The target was the large ribosomal subunit protein bL25 (rplY) from Marinomonas sp., possibly a single domain of it. The site considered here comprised several strands, a helix, and an adjoining loop rich in polar and acidic residues.

Target sequence: MSLSINAVARTQEGKGASRRLRNEGLVPAVIYGGETAPVSISFKDNELLKAVGTPGFLTGLVEVTVEGKTEQVLVKALQRHPSTGAVMHMDLQRAQADKAITTRVPLSFINAAQSEGVSKQGGRLTVESKLAEVRCLPANLPEVLTVDVIKGQLDQIFHLSDVILPEGVELVSLLKGEDHDQPIARIGKSKR

Starting antibody Fv: VH: QVQLVQSGAEVKKPGASVKLSCKASGYTFTKYYINWVRQAPGKGLEWIARINPNSGKTYYNEKFKGRATLTADKSTSTAYMQLSSLRSEDTAVYFCARDTYYYDSGLYDEYFDYWGQGTTVTVSS VL: DIVMTQSPSSLSASVGDRVTITCKASQDISSYVAWYQQKPGKAPKALIYAASSLQSGVPDRFTGSGSGTDFTLTISSLQPEDFADYFCQQYYDTPYTFGGGTKVEIK

Predicted complex (target, then binder):
């Protein structure tokens, strides 16, 4: 059900220690947040590579086991080697069931081809934002948020307020008021 | 270059009102929010409200709703805050500050990059 | 309201010291944190925004870090002009709220 991965605690920190860990096939990471102090950990490179390739690992809740203790975490930052793409470092935030989290969730725009703007008026959907920042309890974290553009007309602009929100999920930008209802997509004239 | 110049010190009795001004220069006044923040003597900072000078739309800290009123005059590039029903607890230095938010960009942070010099309001019997 | 718990409330330090100030938010606020410096009788001055981005004109001895709930301002080598009050601020949601402040005094 939930994604999981094992990690080991590390006492070696700093730039030199991190380089030595990577040379031994380990990826340094930090778990922070919640009621306890940050914990330095490492993952086996091959296990992390497999996990990162698993859908939902980077965008959802993950169970990390360190010395027999399991914590729910969210991947907040990931550093990759520019030439190899190998994960070099990860930042993980503790998720507590009764505390809201903030993270970015993918947007899915549906029904563009069936809209009048696209099908009858020569328009094309241009996506301007692929992610939206949400606040919710961990149990309410969606994998994706949907924007239904079926009623879209030529020259129409879609905004954050057009996102279909599951119960318990809020858009962070809209917490600040209606003039933060930013554009996320538009139907414009097709390029010829 | 960017400047926010505030009106002078005020001494008021309890129950009175005060209207503070904040004149902006060196930038396009209507493109940035103006926030009001106060600091009681020896205390921390407390956000009061913000105004969009272009639309006149306001957002108030609930603690001040009903007592604080923000306005802006585009022609003079001046923001105003009126605080009514003054009490001794309202004795503070009041700052205006420019918010870095730039509507239509959608990506700018909303911290306070430029502050006025502050206006001291003293409320005493 | 989002509570910003800042520590320490004061510290004594010498020129050249490394100084660390922390803020903890009562909920996840992503990176919507700014740090301000305030000298007596003066308005606050922005140092750091977005938790770690350095404001233009601010010396690089000031660094910010953190995301989510735990944030840190570090002064790598304290200078005479750095003796001041420091405040964190969240701008994630209204009302915008500030930490209680940290007074950095000369030892």
């Amino acid at each position: 059900m939930s994604l999981s991965i094992n990690a080991v605690a590390r006492t070696q920190e700093g730039k030199g220690a991190s380089r030595r860990l990577r040379n031994e096939g380990l990826v340094p990471a930090v778990i922070y947040g919640g009621e306890t102090a940050p914990v330095s950990i490492s993952f086996k490179d091959n296990e992390l590579l497999k996990a990162v390739g698993t859908p939902g690992f980077l965008t959802g809740l993950v169970e990390v086991t360190v010395e027999g203790k399991t914590e729910q975490v969210l991947v907040k930052a990931l550093q990759r080697h520019p030439s190899t793409g190998a994960v070099m470092h990860m930042d993980l935030q503790r998720a507590q069931a009764d505390k809201a989290i903030t993270t970015r969730v993918p947007l899915s725009f549906i029904n563009a081809a069936q809209s009048e703007g696209v099908s009858k008026q020569g328009g094309r959907l241009t996506v301007e934002s692929k992610l939206a920042e949400v606040r919710c309890l961990p149990a309410n974290l969606p994998e994706v948020l949907t924007v239904d553009v079926i009623k879209g007309q030529l020259d129409q602009i879609f905004h954050l307020s057009d996102v279909i929100l599951p119960e318990g999920v809020e858009l962070v930008s809209l917490l600040k008021g209606e003039d933060h209802d930013q554009p996320i997509a538009r139907i414009g004239k097709s390029k010829r | 270059q960017v400047q926010l110049v505030q009106s002078g010190a005020e001494v008021k009795k309890p129950g009175a009102s005060v209207k503070l001004s904040c004149k902006a220069s060196g930038y396009t006044f209507t493109k940035y929010y103006i926030n009001w923040v106060r600091q009681a003597p020896g205390k921390g900072l407390e956000w009061i409200a913000r105004i969009n000078p272009n639309s006149g739309k306001t957002y108030y800290n609930e603690k001040f709703k009903g007592r604080a009123t923000l306005t802006a005059d585009k022609s003079t590039s001046t923001a105003y805050m009126q605080l009514s029903s003054l009490r001794s607890e309202d004795t503070a230095v009041y700052f205006c500050a420019r918010d870095t938010y730039y509507y239509d960009s959608g990506l700018y942070d909303e911290y306070f990059d430029y502050w006025g010099q502050g206006t001291t309001v003293t409320v005493s019997s | 309201d989002i509570v910003m718990t800042q520590s320490p409330s004061s510290l004594s330090a010498s020129v050249g010291d490394r100084v660390t100030i922390t803020c903890k938010a009562s909920q996840d606020i992503s990176s919507y944190v700014a740090w301000y410096q305030q000298k007596p009788g003066k308005a606050p001055k922005a140092l750091i925004y977005a938790a770690s981005s350095l404001q233009s004109g601010v010396p690089d001895r000031f660094t910010g870090s953190g995301s989510g709930t735990d944030f840190t301002l570090t002064i790598s080598s304290l200078q005479p002009e750095d003796f001041a009050d420091y405040f964190c601020q969240q701008y994630y949601d209204t009302p915008y709220t500030f930490g209680g402040g940290t007074k950095v005094e000369i030892k």

Binder residues carry the prefix H: (heavy chain) or L: (light chain), target residues carry none, and numbering is sequential along each chain. All structures and outcomes were computed, with no affinity measurements behind them. The starting design could not be placed reliably on the target.

The first variant had tryptophan in place of L:Gln27 and phenylalanine in place of L:Thr94, and the predicted verdict was no difference from the start. With these aromatics in CDR-L1 and CDR-L3, the binder still lacked a credible binding position, and neither was kept.

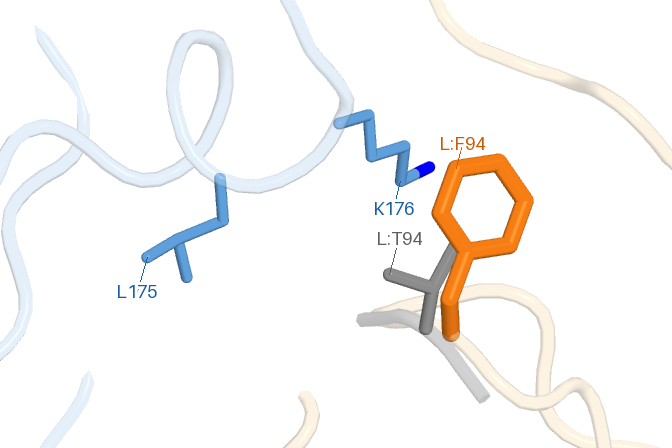
Phenylalanine (orange) in place of L:Thr94 (gray), with target Leu175 and Lys176 (blue). In every panel, a dashed line is a polar contact in that particular model; only those that persist from model to model count as bonds in the text.

Histidine in place of H:Gly106, with tryptophan in place of L:Asp28, appeared inconsequential for predicted binding. The placement remained too uncertain for contacts to be interpreted, so the starting design stood.

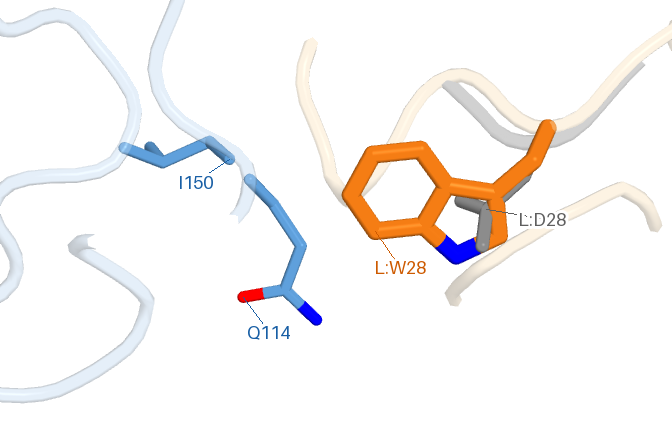
Tryptophan in place of L:Asp28, with target Gln114 and Ile150 and the old binder overlaid on the new pose.

With proline in place of H:Asp109 and serine in place of L:Tyr91, predicted binding far surpassed that of the start. A defined complex emerged, in which the backbone of L:Ser91 hydrogen-bonded to Lys176, while H:Pro109 made no lasting target contact. Removing the bulky tyrosine may have let CDR-L3 approach the helix, and proline may have reshaped CDR-H3, but the two effects were not separated. Both mutations were carried forward.

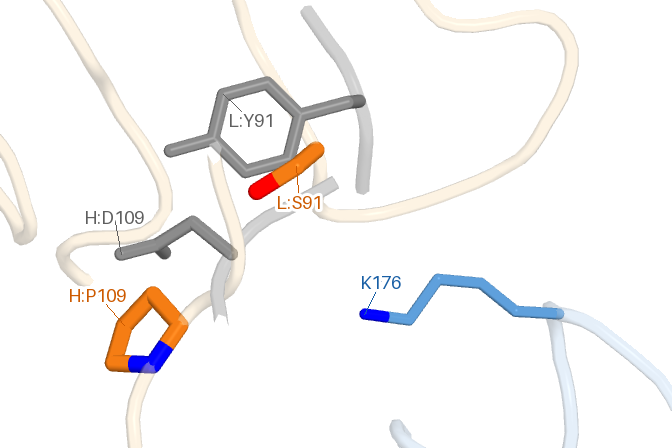
Serine in place of L:Tyr91 and proline in place of H:Asp109, with target Lys176.

The effect of tryptophan in place of H:Tyr101 on modelled binding was neutral. Either ring rested against His180, but the tyrosine's hydrogen bond to the Asp179 backbone was lost, while L:Lys24 gained one to the Gly34 backbone. Aromatic packing seemed to matter more here than the hydroxyl. The tyrosine stayed.

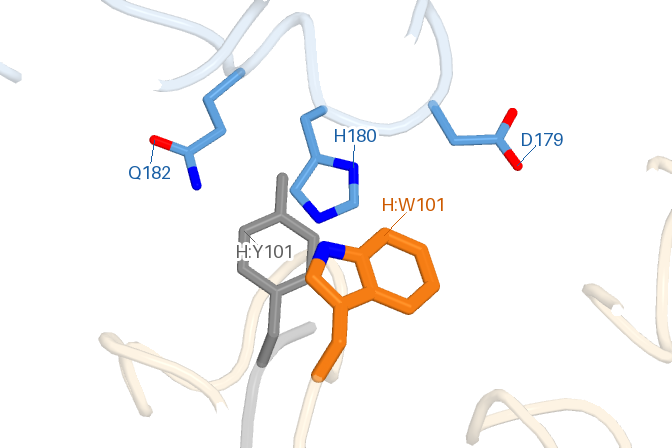
Tryptophan in place of H:Tyr101, with target Asp179, His180 and Gln182.

For arginine in place of H:Ser55 and aspartate in place of H:Pro109, the computed verdict was no difference. Neither position engaged the target steadily, although H:Tyr103 gained packing against Gln182 and L:Gln27 a hydrogen bond to Arg135. The variant was set aside, but its tolerance of the restored aspartate suggested that L:Ser91 had mattered more than the proline.

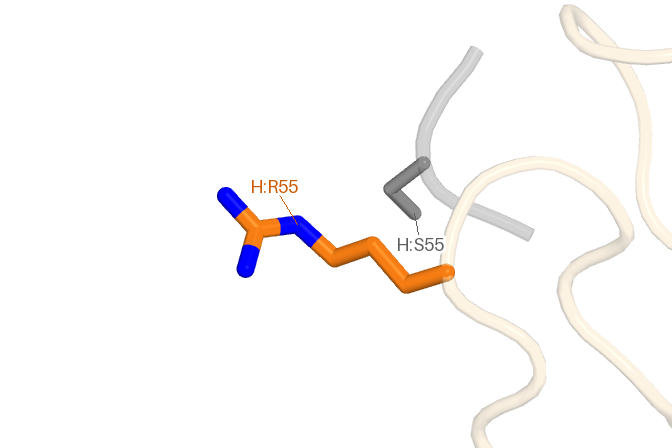
Arginine in place of H:Ser55, with no target residue near enough to draw.

The next variant combined threonine in place of H:Tyr102, serine in place of H:Gly106, glycine in place of H:Leu107, and glutamate in place of both L:Gln27 and L:Asp93. It appeared beneficial to predicted binding and became the best design so far. L:Gln27 had only grazed Arg135, whereas both glutamates formed salt bridges with it. L:Glu93 also kept the aspartate's packing against Leu175, its extra methylene plausibly supplying the reach to the arginine.

In CDR-H3, H:Ser106 hydrogen-bonded to Gln182, as the glycine backbone had, while the other two positions made little or no contact before or after. H:Lys57 lost its packing against Glu178, and H:Glu110 its salt bridge to Lys176. Charge pairing at Arg135 offered a likely explanation for the gain, although no mutation was isolated.

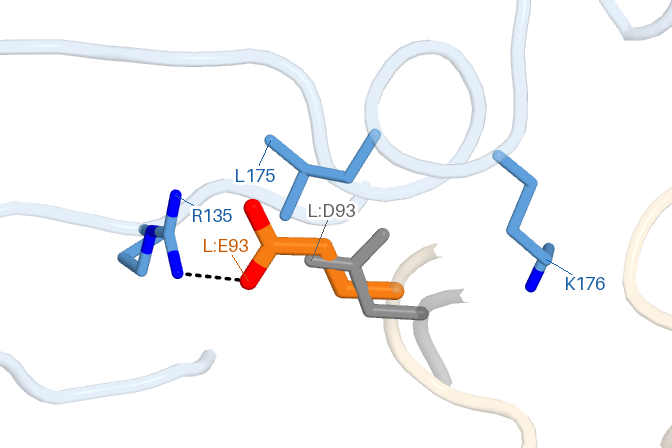
Glutamate in place of L:Asp93, with target Arg135, Leu175 and Lys176.

With tryptophan in place of both H:Tyr101 and L:Tyr92, and glutamine in place of L:Glu27, predicted binding fell far behind that of the best design so far. No reliable complex remained, and the variant was discarded. Previously, H:Tyr101 had contacted His180 and Gln182, and L:Glu27 had paired with Arg135. L:Tyr92 had hydrogen-bonded to Thr102 while nestling among Thr102, Arg135, Val172 and Leu175. Because earlier complexes had accommodated H:Trp101 and L:Gln27, suspicion fell on L:Trp92, which lacked the hydroxyl and may have been too large.

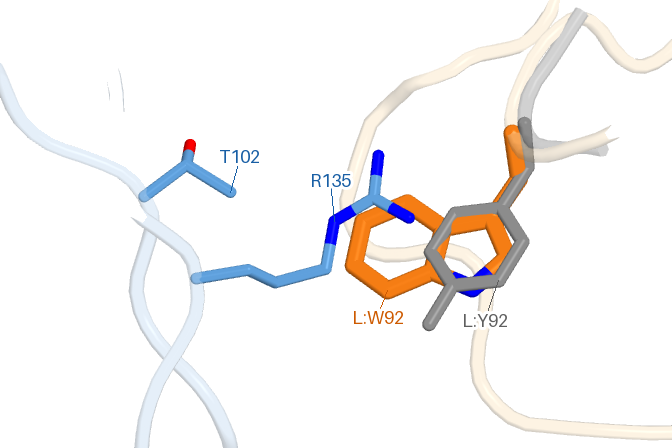
Tryptophan in place of L:Tyr92, with target Thr102 and Arg135 and the old binder overlaid on the new pose.

The predicted effect of proline in place of H:Ser105 and asparagine in place of L:Ser31 was neutral. H:Ser105 had merely brushed Gln182, whereas the proline lay against Ser129, Leu160, Gln182 and Ile184 and shared a backbone hydrogen bond with Glu133. Its neighbours gained hydrogen bonds too, but L:Asp28 lost one to Thr102, and neither L:Ser31 nor L:Asn31 made steady contact. The added contacts brought no evident benefit, and the pair was dropped.

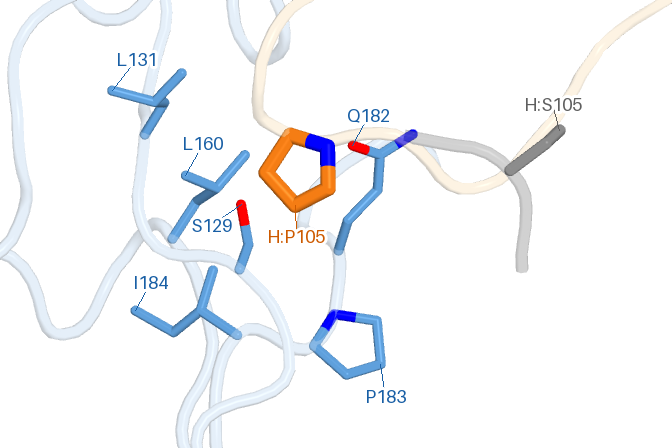
Proline in place of H:Ser105, with target Ser129, Leu160, Gln182 and Ile184 and the old binder overlaid on the new pose.

For threonine in place of L:Ser30, the prediction was no difference. Threonine preserved the packing against Thr102 but lost the hydrogen bond to Glu133. Other light-chain contacts with Thr102 lapsed, perhaps offset by new heavy-chain packing against Glu178, Asp179 and Gln182. Serine was retained.

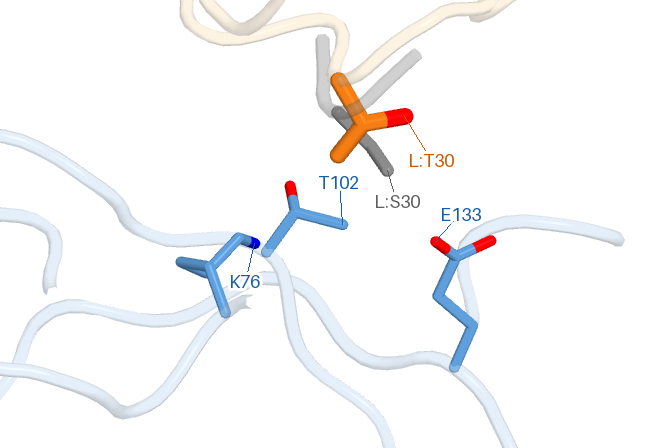
Threonine in place of L:Ser30, with target Lys76, Thr102 and Glu133.

Histidine in place of H:Asn35, tryptophan in place of H:Tyr101 and asparagine in place of L:Ser31 together appeared slightly beneficial to predicted binding. H:Trp101 kept the contact with His180 and traded a hydrogen bond to Gln182 for packing. The other two positions had no steady target contact before or after. Lys176 gained packing from L:Tyr32 and a backbone hydrogen bond from L:Tyr92. Since tryptophan alone had been neutral in an earlier design, the small gain may have depended on the combination. All three were carried forward.

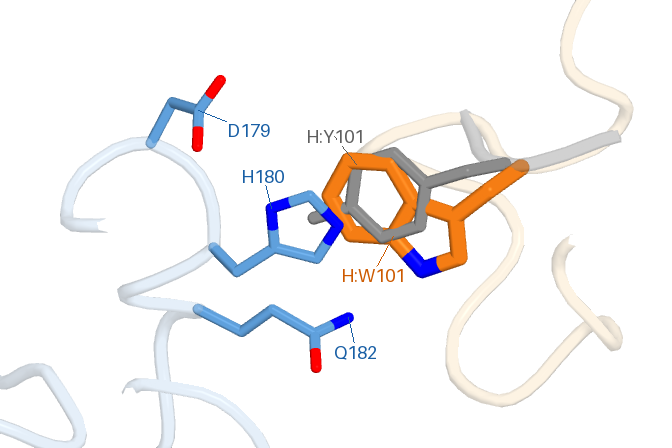
Tryptophan in place of H:Tyr101, with target Asp179, His180 and Gln182.

With proline in place of H:Ser105 and glutamine in place of L:Glu27, modelled binding resembled that of the best design so far. The proline only skimmed Glu128 and Pro183, and a hydrogen bond to Arg135 replaced the salt bridge. Among other shifts, Lys176 regained its salt bridge with H:Glu110 but lost its bond to L:Tyr92. Neither mutation was kept.

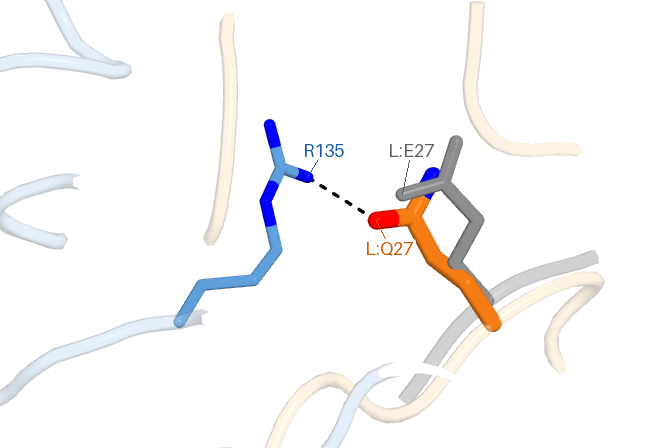
Glutamine in place of L:Glu27, with target Arg135.

The effect of proline in place of H:Ser105 alone on computed binding was neutral. Unlike the serine, it rested against Glu128, and heavy-chain hydrogen bonds formed with Asp179, His180 and Gln182. Loss of the bond between L:Tyr92 and Lys176 may have cancelled these gains. The serine stayed.

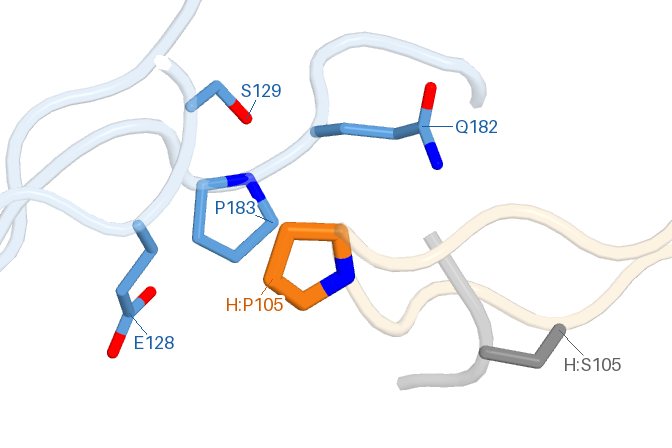
Proline in place of H:Ser105, with target Glu128, Ser129, Gln182 and Pro183 and the old binder overlaid on the new pose.

For tryptophan in place of H:Tyr111 and glutamine in place of L:Glu27, the predicted verdict was no difference. Neither aromatic engaged the target steadily, and glutamine again hydrogen-bonded to Arg135. H:Tyr103 lost its bond to Asp181, while L:Tyr32 and L:Ser91 lost contacts with Lys176. The contacts did not explain why these losses cost so little. The variant was not adopted.

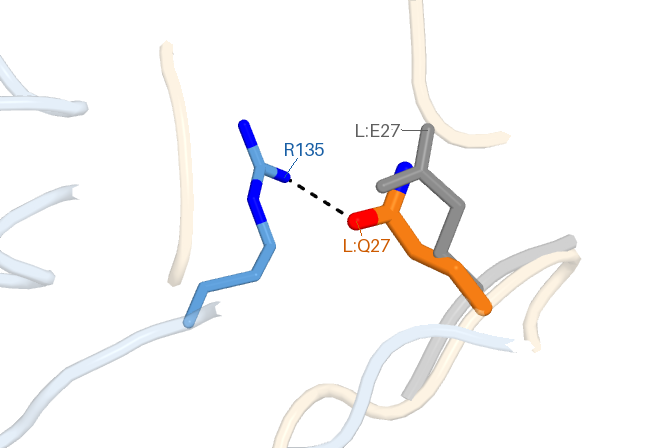
Glutamine in place of L:Glu27, with target Arg135.

Asparagine in place of H:Tyr59, in CDR-H2, appeared inconsequential for predicted binding. The ring had lain against Gly177, whereas the smaller amide scarcely reached Lys176 and Gly177. H:Gly107 gained a backbone hydrogen bond to Gln182, and L:Thr94 lost a bond to the Leu175 backbone. The ring seemed dispensable, but it was left in place.

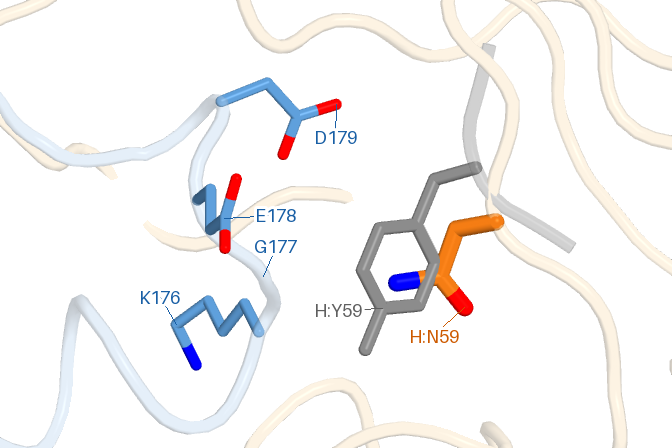
Asparagine in place of H:Tyr59, with target Lys176, Gly177, Glu178 and Asp179.

The best design overall carried H:His35, H:Trp101, H:Thr102, H:Ser106, H:Gly107, H:Pro109, L:Glu27, L:Asn31, L:Ser91 and L:Glu93. It was predicted to bind far better than the start, with moderate confidence in its interface.

Final sequence: VH: QVQLVQSGAEVKKPGASVKLSCKASGYTFTKYYIHWVRQAPGKGLEWIARINPNSGKTYYNEKFKGRATLTADKSTSTAYMQLSSLRSEDTAVYFCARDTWTYDSSGYPEYFDYWGQGTTVTVSS VL: DIVMTQSPSSLSASVGDRVTITCKASEDISNYVAWYQQKPGKAPKALIYAASSLQSGVPDRFTGSGSGTDFTLTISSLQPEDFADYFCQQSYETPYTFGGGTKVEIK

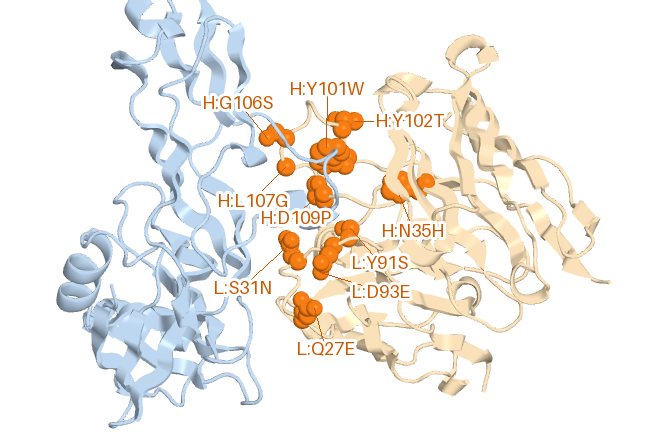
The whole final complex, with the target pale blue, the binder pale orange, and side chains that differ from the start as orange spheres.

The predictions favored a light chain that fitted closely against the target's helix and strands. In CDR-L3, this meant a small residue at L:91, with its backbone bonded to Lys176, tyrosine at L:92 among Thr102, Arg135, Val172 and Leu175, and L:Thr94 bonded to the Leu175 backbone. Glutamates at L:93 and L:27 complemented Arg135, although glutamine sufficed at L:27. L:Asp28 and L:Tyr32 added hydrogen bonds to the strands.

Along the target's loop, the favored heavy chain offered aromatics at H:101 and H:103 against His180 through Pro183, with H:Arg50 and H:Tyr33 engaging Asp179, though of these only H:101 was varied. The changes to avoid, by inference from combined mutations, were a bulky residue at L:91 and tryptophan at L:92. Extra contacts around H:105, and larger side chains at H:55 or H:111, brought no predicted advantage.